# Reshaping a helical minibinder against a Streptomycetaceae OB-fold protein

The starting design is a 93-residue minibinder whose three helices rest against the strands and loops of its target, an OB-fold protein from Streptomycetaceae.

Target sequence: MPAAAAQPVPPPPLRYQRCGWCAAADFLPRALCRLCGSDDLAWEESAGSGYVHHAVAAPRADRRPGQHAVVVALDEGFHLPGVVVGAAARPVPVDARVRIVSVPGAGRRRPVFRLVRP

Starting design: SMEYGRPNFERVERRLLERMGATDPADVERLRELLEENARIKDDYLREMLELIAEAEGDEDEEAEREMERLERRVDRDLARVERSIRALRRAQ

Backbone model:
């Protein structure tokens, strides 16, 4: 039982649906698989790891450094749009490994990721 | 390429045809069109949401948040329409 000065509140798990027919993964809750039409959908929890599938390439002159809008491909096979934070390095490379650090919830609409060091 | 997470249509189509049985070629083409539309709606969602996030002025940009909610409602309606069409096609088999 490790002793720490304070235990951080764990983020809520990142949940998604997996189709039992075609194995498609999707973040948005649906009644039917959007790819094959099956209603055989199961809720699963993502480990929150993935890679940058797409990043905004064109800077805006008034943008603050250190945050980038991205689409992340989660290792489970679904995509999430969000931001990468906590890096001074520019730019965020496509294929960079990331881990989710904030799941959408009350008061926050976009996922937040951070780079995973190699 | 901007095509996020496209399915392996050959694998998915084969499973659908097996579960639905042999059907009229027009019904097979219609199913393919609906699955392509489903994938296109997802791709458009990811692209449009990325643009909104990139344009937002931080976490407190209420106008950007309203636009994101509007996008999400539109995508939900579009997906529900495609889902109804797929369900109707399956019942007709």
């Amino acid at each position: 039982m490790p002793a720490a000065a304070a235990q951080p509140v764990p983020p809520p798990p990142l949940r998604y649906q997996r189709c039992g027919w075609c194995a498609a993964a999707d973040f948005l809750p649906r009644a039917l698989c959007r790819l094959c039409g099956s209603d055989d959908l199961a809720w699963e929890e993502s480990a929150g790891s993935g890679y940058v599938h797409h990043a905004v390439a064109a800077p805006r002159a008034d943008r603050r450094p250190g945050q980038h809008a991205v689409v992340v491909a989660l290792d489970e096979g679904f995509h999430l749009p969000g931001v990468v934070v906590g890096a001074a390095a520019r730019p965020v490379p496509v294929d960079a490994r990331v881990r989710i650090v904030s799941v959408p919830g009350a008061g926050r609409r976009r996922p937040v990721f951070r780079l995973v060091r190699p | 390429s901007m095509e996020y997470g496209r399915p392996n249509f050959e694998r998915v189509e084969r499973r659908l045809l097996e579960r639905m049985g042999a059907t009229d070629p027009a019904d097979v083409e219609r199913l393919r069109e609906l699955l392509e539309e489903n994938a296109r709606i997802k791709d458009d969602y990811l692209r449009e949401m990325l643009e909104l996030i990139a344009e937002a002025e931080g976490d407190e940009d209420e106008e950007a948040e309203r636009e994101m909610e509007r996008l999400e409602r539109r995508v939900d309606r579009d997906l529900a329409r495609v889902e109804r069409s797929i369900r109707a096609l399956r019942r007709a088999q």

Helix 2 lays Leu46, Met49, Leu50 and Ile53 across a largely hydrophobic patch around target Ala69, Val71 and Pro81. Helix 1 meets the target loops carrying Trp21 and Cys36, while helix 3 offers Asp76 and Glu83 to target Arg30. All structures and binding changes here are computed predictions, not experimental observations.

## 1. R19A, I53T, D76G

Together, R19A, I53T and D76G are predicted to weaken binding relative to the start. Binder Ala19 still touches target Trp21, but Thr53 loses isoleucine's contacts with target Pro81 and Gly82, and Gly76 gives up the salt bridge to target Arg30. Either loss could matter, as could putting a flexible glycine in helix 3.

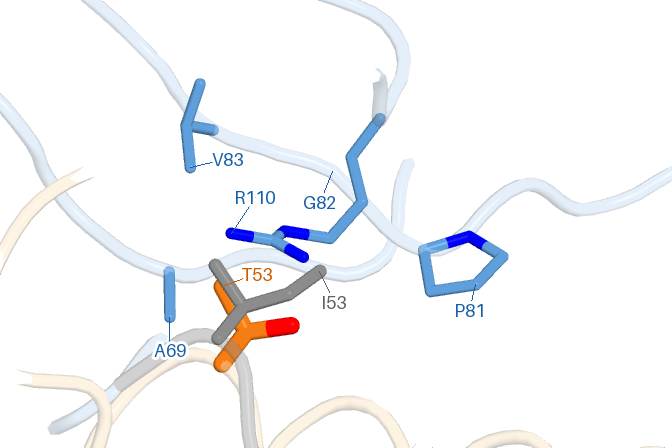
I53T near target Ala69, Pro81 and Arg110, with the old side chain gray, the new one orange and target residues blue. Each close-up shows one of several predicted models, with close polar atoms joined by dashes; the text counts only contacts that most of the models share.

## 2. D76H

Predicted affinity is about the same with D76H. Histidine drops the salt bridge to target Arg30 and only grazes target Leu28 and Pro29. New contacts elsewhere, including a hydrogen bond from binder Tyr4 to target His54, may compensate.

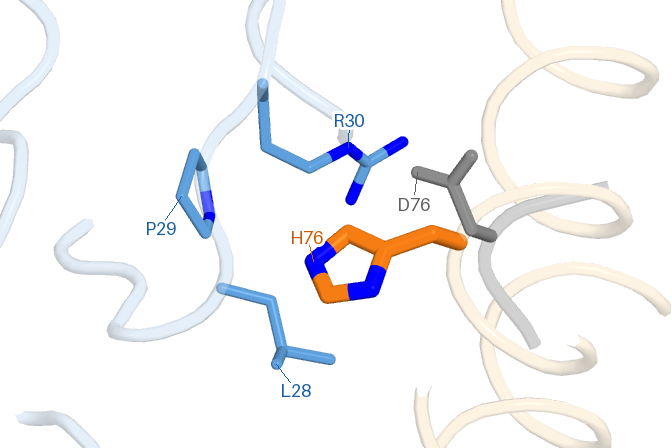
D76H beside target Leu28, Pro29 and Arg30.

## 3. R11F, N38Y, D76K

The R11F, N38Y, D76K mutant is expected to be a weaker binder. In a shifted pose, Phe11 on helix 1 reaches target Ala23, and position 38 on helix 2 moves from target Arg34 to Leu35. Binder Lys76 replaces a salt bridge with a positive charge near target Arg34. Repulsion is plausible, though not isolated here.

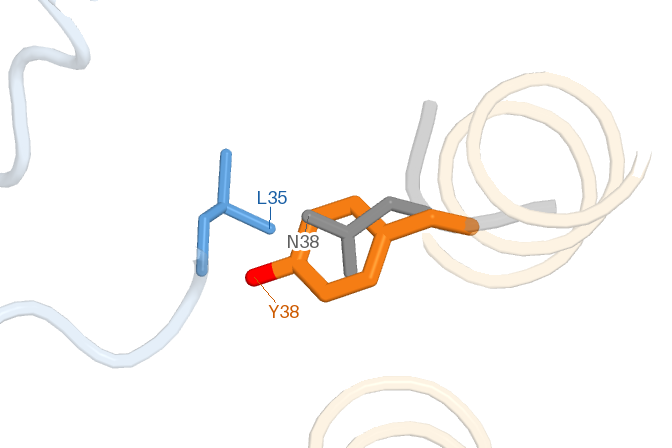
N38Y at target Leu35, with the old binder overlaid on the new pose.

## 4. R11Y

R11Y leaves predicted binding essentially unchanged. Binder Arg11 has no steady partner, whereas tyrosine leans against target Cys22. That added contact apparently offers little, and the start remains the running best.

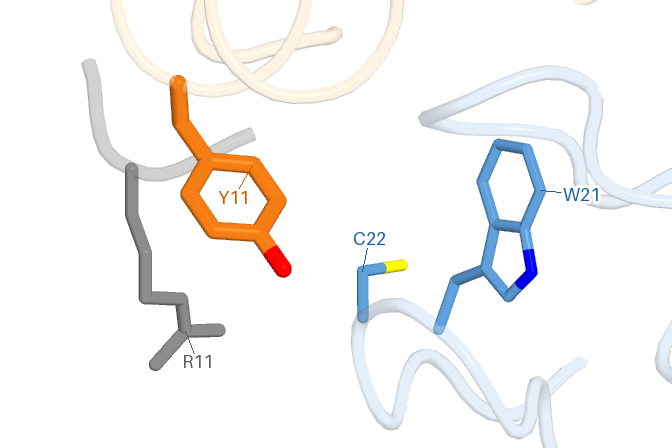
R11Y beside target Trp21 and Cys22.

## 5. L46M

With L46M, predicted affinity holds level. Methionine keeps this helix 2 position against target His79 and Pro81 and also reaches Val71, while binder Tyr45 leaves Pro81. One hydrophobic side chain seems to serve about as well as the other.

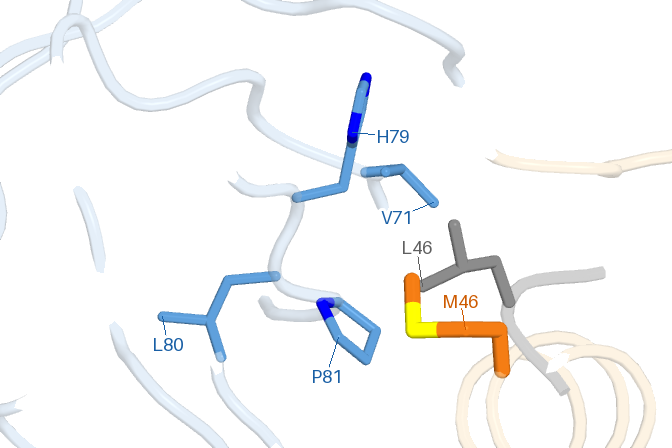
L46M against target Val71, His79 and Pro81.

## 6. N8V

N8V is predicted to strengthen binding. Asn8, early in helix 1, makes no steady contact, but valine settles against target Gly77, where the lack of a side chain may let a small nonpolar group approach closely.

The pose also shifts. Binder Arg15 gains a hydrogen bond to the backbone of target Gly20, and binder Asp76 adds a salt bridge to target Arg34, although binder Met2 leaves target His54. The benefit may come partly from this reseating. This mutant becomes the running best, and N8V carries forward.

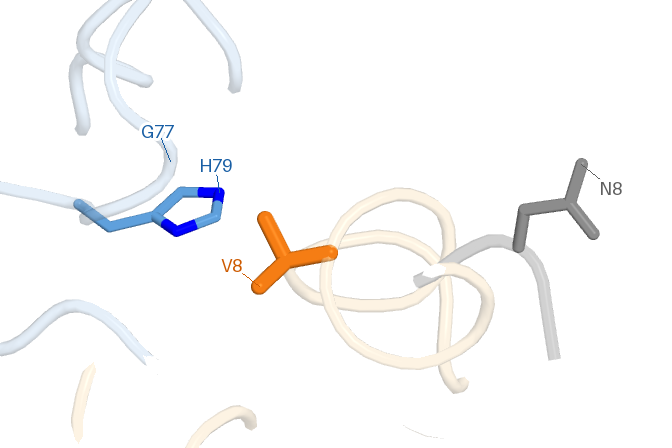
N8V near target Gly77 and His79, with the old binder overlaid on the new pose.

## 7. L50K, I53N, R90M

Predicted binding is far weaker with L50K, I53N and R90M. The mutant cannot be placed reliably, so its contacts are unknown. In the running best, binder Leu50 and Ile53 cover target Val56, Ala69, Val71 and Pro81, while Arg90 on helix 3 hydrogen-bonds to the backbone of target Cys36. Burying a charge and a polar amide on that patch is probably costly, since both must shed water.

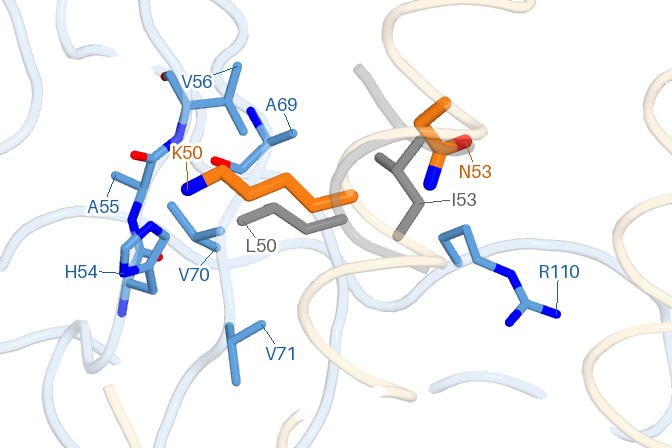
L50K and I53N laid onto the earlier pose, near target Val56, Ala69, Val71 and Arg110.

## 8. D76Y

D76Y gives a lower predicted affinity. Tyrosine lies against target Leu28 and Arg30 but cannot reproduce aspartate's salt bridges to target Arg30 and Arg34. Histidine is tolerated here in the starting design, so the charge may matter more now that Arg34 is engaged, or the larger ring may fit less well.

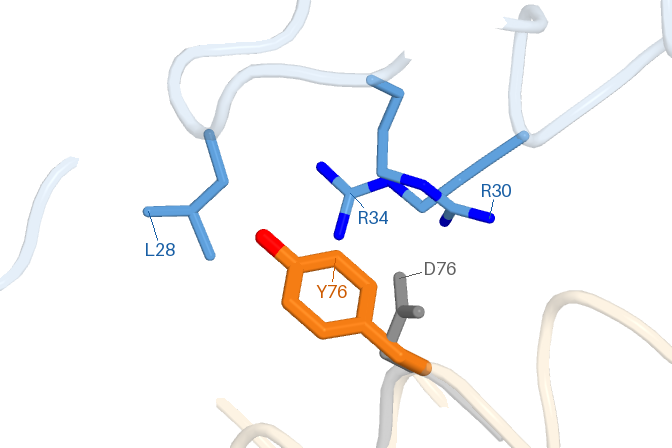
D76Y among target Leu28, Arg30 and Arg34.

## 9. E72I, A80S, R90E

Combining E72I, A80S and R90E on helix 3 is predicted to weaken binding. Ile72 trades a salt bridge with target Arg110 for contact with target Leu28. Ser80 lets go of target Arg34, and Glu90 loses arginine's hold on target Trp21 and Cys36. Any of these losses could contribute.

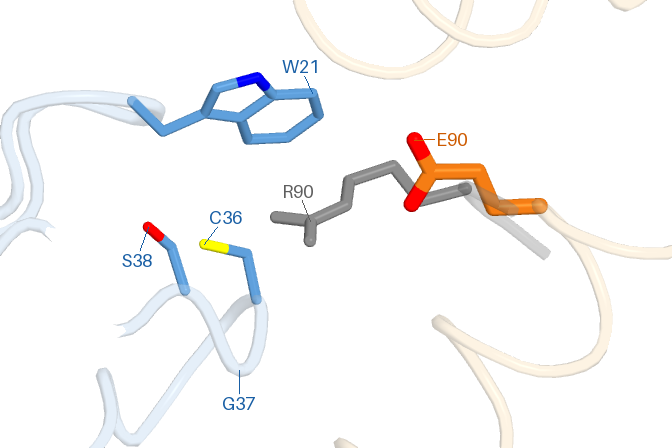
R90E near target Trp21, Cys36 and Gly37.

## 10. A54I

The A54I mutant is expected to be a weaker binder. Both side chains touch target Val56 from helix 2, but with isoleucine the pose moves: binder Leu35 and Asn38 leave target Leu35, and binder Arg15 loses its bond to target Gly20. The extra bulk may lever the binder out of its seat.

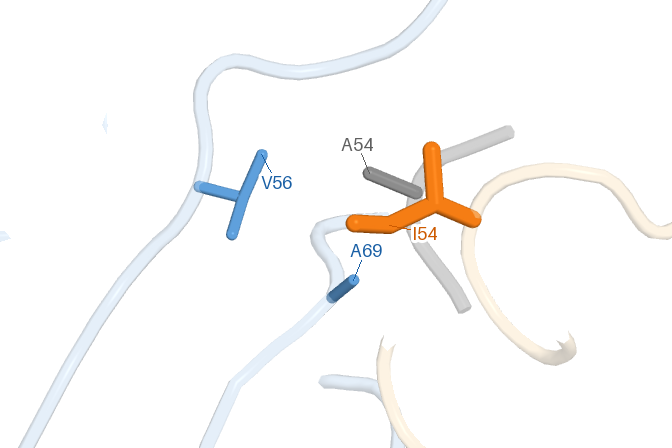
A54I beside target Val56 and Ala69.

## 11. L46A, I53E, R90M

Predicted affinity is lower for L46A, I53E and R90M. Binder Ala46 keeps target Val71 but loses His79 and Pro81. Binder Glu53 forms a salt bridge with target Arg110 while giving up Ala69, Pro81 and Gly82, and binder Met90 loses the hydrogen bond to target Cys36. The pose shifts, and the new charge pair seems unable to repay the thinner hydrophobic cover.

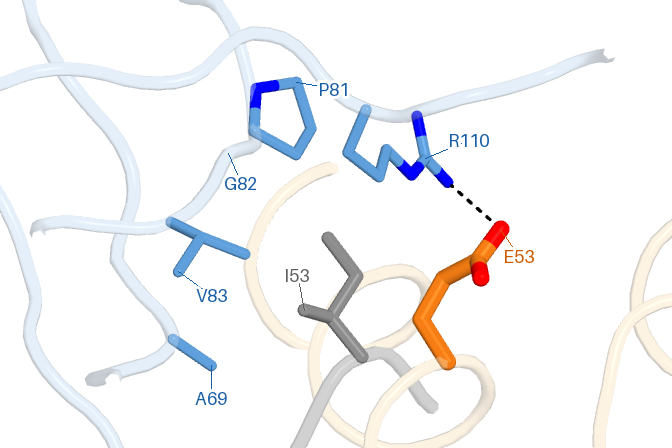
I53E near target Ala69, Pro81 and Arg110.

## 12. R19F, I53T, R90V

With R19F, I53T and R90V, predicted binding is weaker. Binder Phe19 stays on target Trp21 but cannot supply arginine's hydrogen bonds to the target backbone at Gly20 and Trp21. Binder Thr53 again falls short of target Pro81 and Gly82, and binder Val90 has no steady partner. Position 53 is a recurring suspect, though not separated from the others.

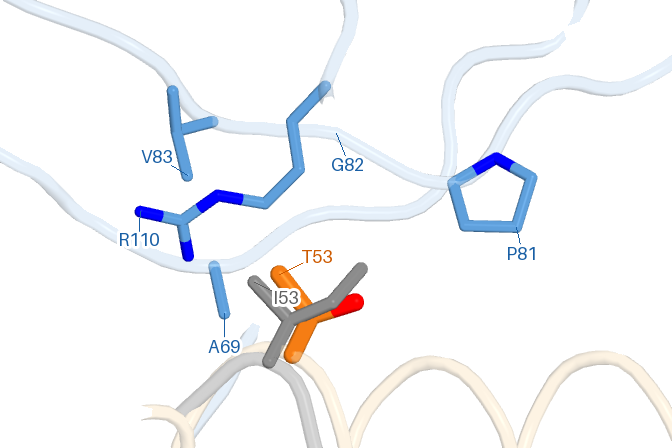
I53T beside target Ala69, Pro81, Gly82 and Arg110.

## 13. L50A, D59E, I86Y

The L50A, D59E, I86Y mutant is expected to be a stronger binder. In the loop after helix 2, Asp59 only brushes target Arg109. Glutamate, one carbon longer, lies along target Arg108 to Arg110 and hydrogen-bonds to the backbone of Arg109 and Arg110. On helix 3, Tyr86 meets target Cys36, whereas isoleucine touches target Leu35.

Binder Ala50 surrenders most of leucine's contact with the hydrophobic patch. The gains may outweigh that loss, or the smaller residue may let helix 2 settle differently, as a new hydrogen bond from binder Asp43 to target His53 suggests. No single replacement can take the credit, and all three join N8V in the running best.

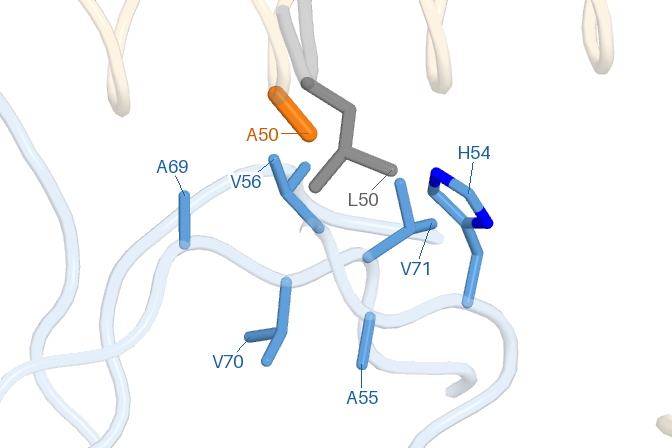
L50A over target His54, Val56, Ala69 and Val71.

## 14. L46A

L46A makes little difference to predicted affinity. Alanine retains target Val71 and loses His79 and Pro81, while binder Asn38 gains a hydrogen bond to the backbone of target Arg34. Leucine looks dispensable here, which points toward the other replacements in mutant 11, although the background differs.

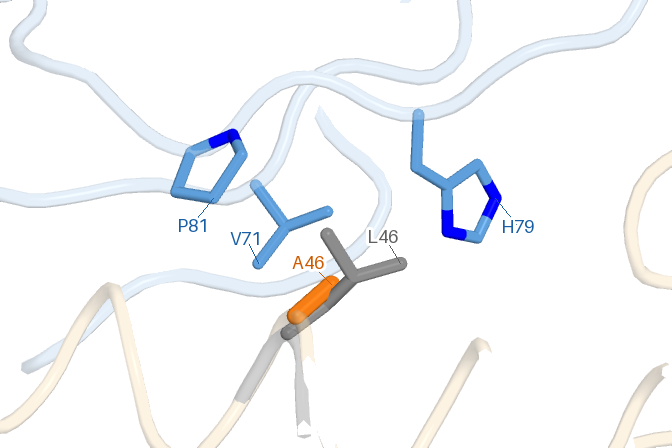
L46A near target Val71, His79 and Pro81.

## 15. G58A

Predicted binding stays much the same with G58A. This binder loop position loses its backbone hydrogen bond to target Arg110 and only skims target Ala61 and Asp62. A new salt bridge from binder Glu57 to that arginine may balance the loss.

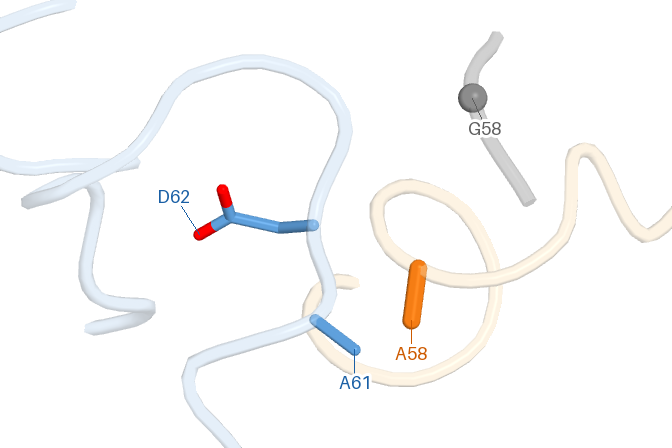
G58A near target Ala61 and Asp62, with the old binder overlaid on the new pose.

## 16. E65K

E65K has no appreciable effect on predicted affinity. On helix 3, lysine still touches target Arg109, but a like charge replaces glutamate's salt bridges to target Arg109 and Arg110. Binder Glu59 picks up a bridge to Arg110, perhaps cushioning the reversal. Mutant 13 remains the running best.

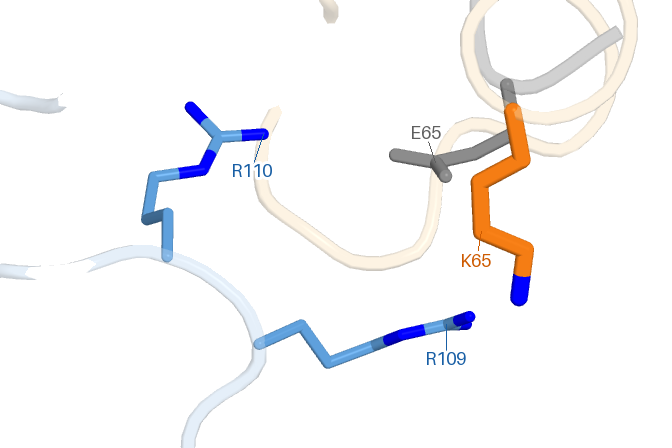
E65K beside target Arg109 and Arg110.

## 17. V12M, E57D, G58D

V12M, E57D and G58D together are predicted to weaken binding. Met12 on helix 1 adds target Ala23 to valine's contacts with Cys22 and Ala24. In the binder loop, Asp57 gains a salt bridge to target Arg63, and Asp58 keeps its backbone bond to target Arg110. Binder Glu59 loses its hydrogen bond to that arginine's backbone, but otherwise the contacts do little to explain the result.

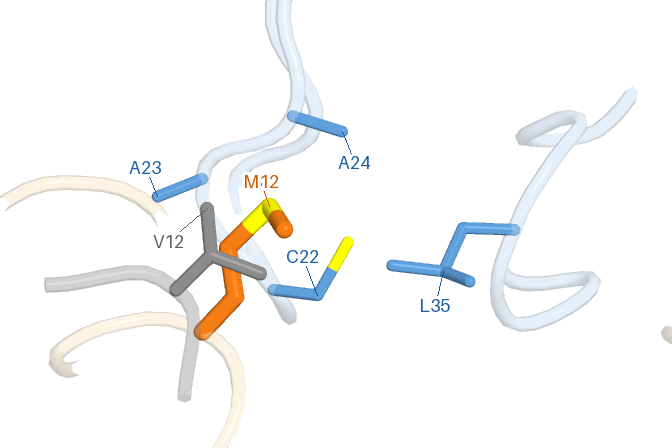
V12M among target Cys22, Ala23 and Ala24.

## 18. V12M, E65L, E67R

Predicted affinity is lower with V12M, E65L and E67R. Binder Met12 now swaps target Cys22 for target Leu35. On helix 3, Leu65 forfeits glutamate's salt bridges, position 67 still has no steady contact, and Asp76 loses target Arg34. Since lysine is tolerated at 65, the bulkier Met12 or the lost Arg34 pairing may matter more.

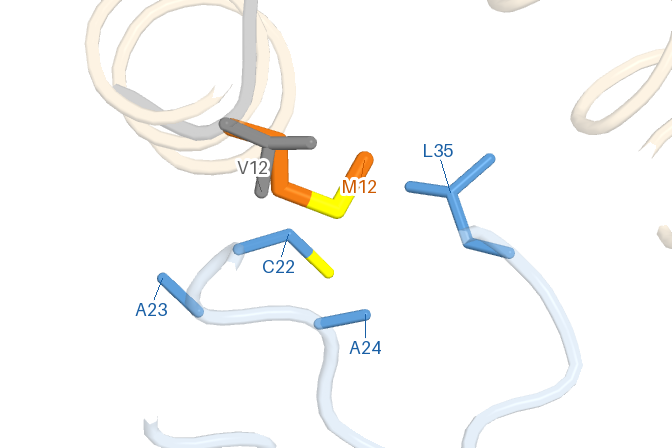
V12M near target Cys22, Ala24 and Leu35.

## 19. L16F, E51M, Y86V

The L16F, E51M, Y86V mutant is expected to be a weaker binder. Phe16 on helix 1 keeps target Cys22 but trades target Leu35 for Cys36, while binder Val86 leaves target Cys36 for Leu32. Met51 on helix 2 touches target Val56, as glutamate does. The pose shifts and helix 1 loses contacts at target Ala23 and Ala24, possibly because the ring needs more room.

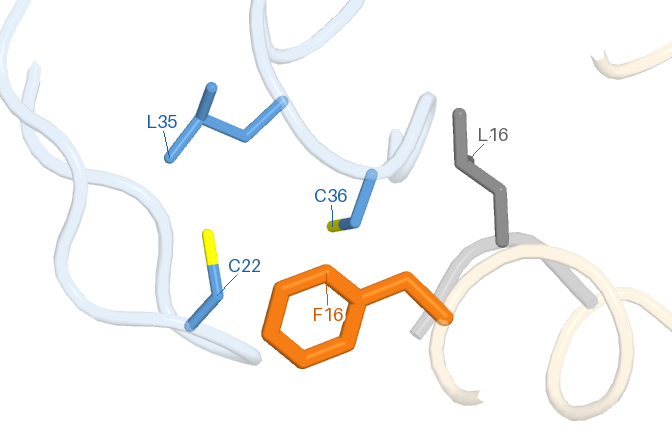
L16F near target Cys22, Leu35 and Cys36, with the old binder overlaid on the new pose.

## What this target wants from a binder

The best design overall is mutant 13, carrying N8V, L50A, D59E and I86Y. Its predicted binding is far stronger than that of the start, and its interface is modelled with confidence.

Final design: SMEYGRPVFERVERRLLERMGATDPADVERLRELLEENARIKDDYLREMAELIAEAEGEEDEEAEREMERLERRVDRDLARVERSYRALRRAQ

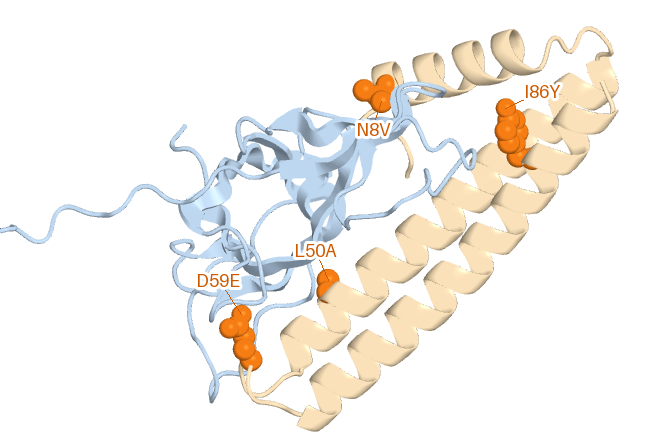
The final complex, with the target pale blue, the binder pale orange and side chains that differ from the start as orange spheres.

On helix 1, the predictions favor compact hydrophobic side chains: Val8 against target Gly77, the one gain traced to a single replacement, and Val12 and Leu16 around target Cys22. Binder Arg15 and Arg19 add hydrogen bonds to the nearby target backbone.

On helix 2, they favor nonpolar Ile53 over target Ala69 and Pro81, though its replacements are only tested in combination, and a small Ala54 beside target Val56. Binder position 46 tolerates methionine or alanine, and position 50 can be alanine, at least alongside Glu59 and Tyr86.

Toward the target's arginine-rich loops, they favor well-placed acids: binder Glu59 reaching the backbone of target Arg109 and Arg110, and binder Asp76 pairing with target Arg30 and Arg34. The acid at binder position 65 appears optional. Further along helix 3, the favored design sets aromatic Tyr86 against target Cys36.

The predictions argue against extra bulk at binder position 54 and tyrosine at 76. With less certainty, because the replacements come in groups, they also argue against larger residues at 12 and 16, lysine at 50, and polar or charged side chains at 53.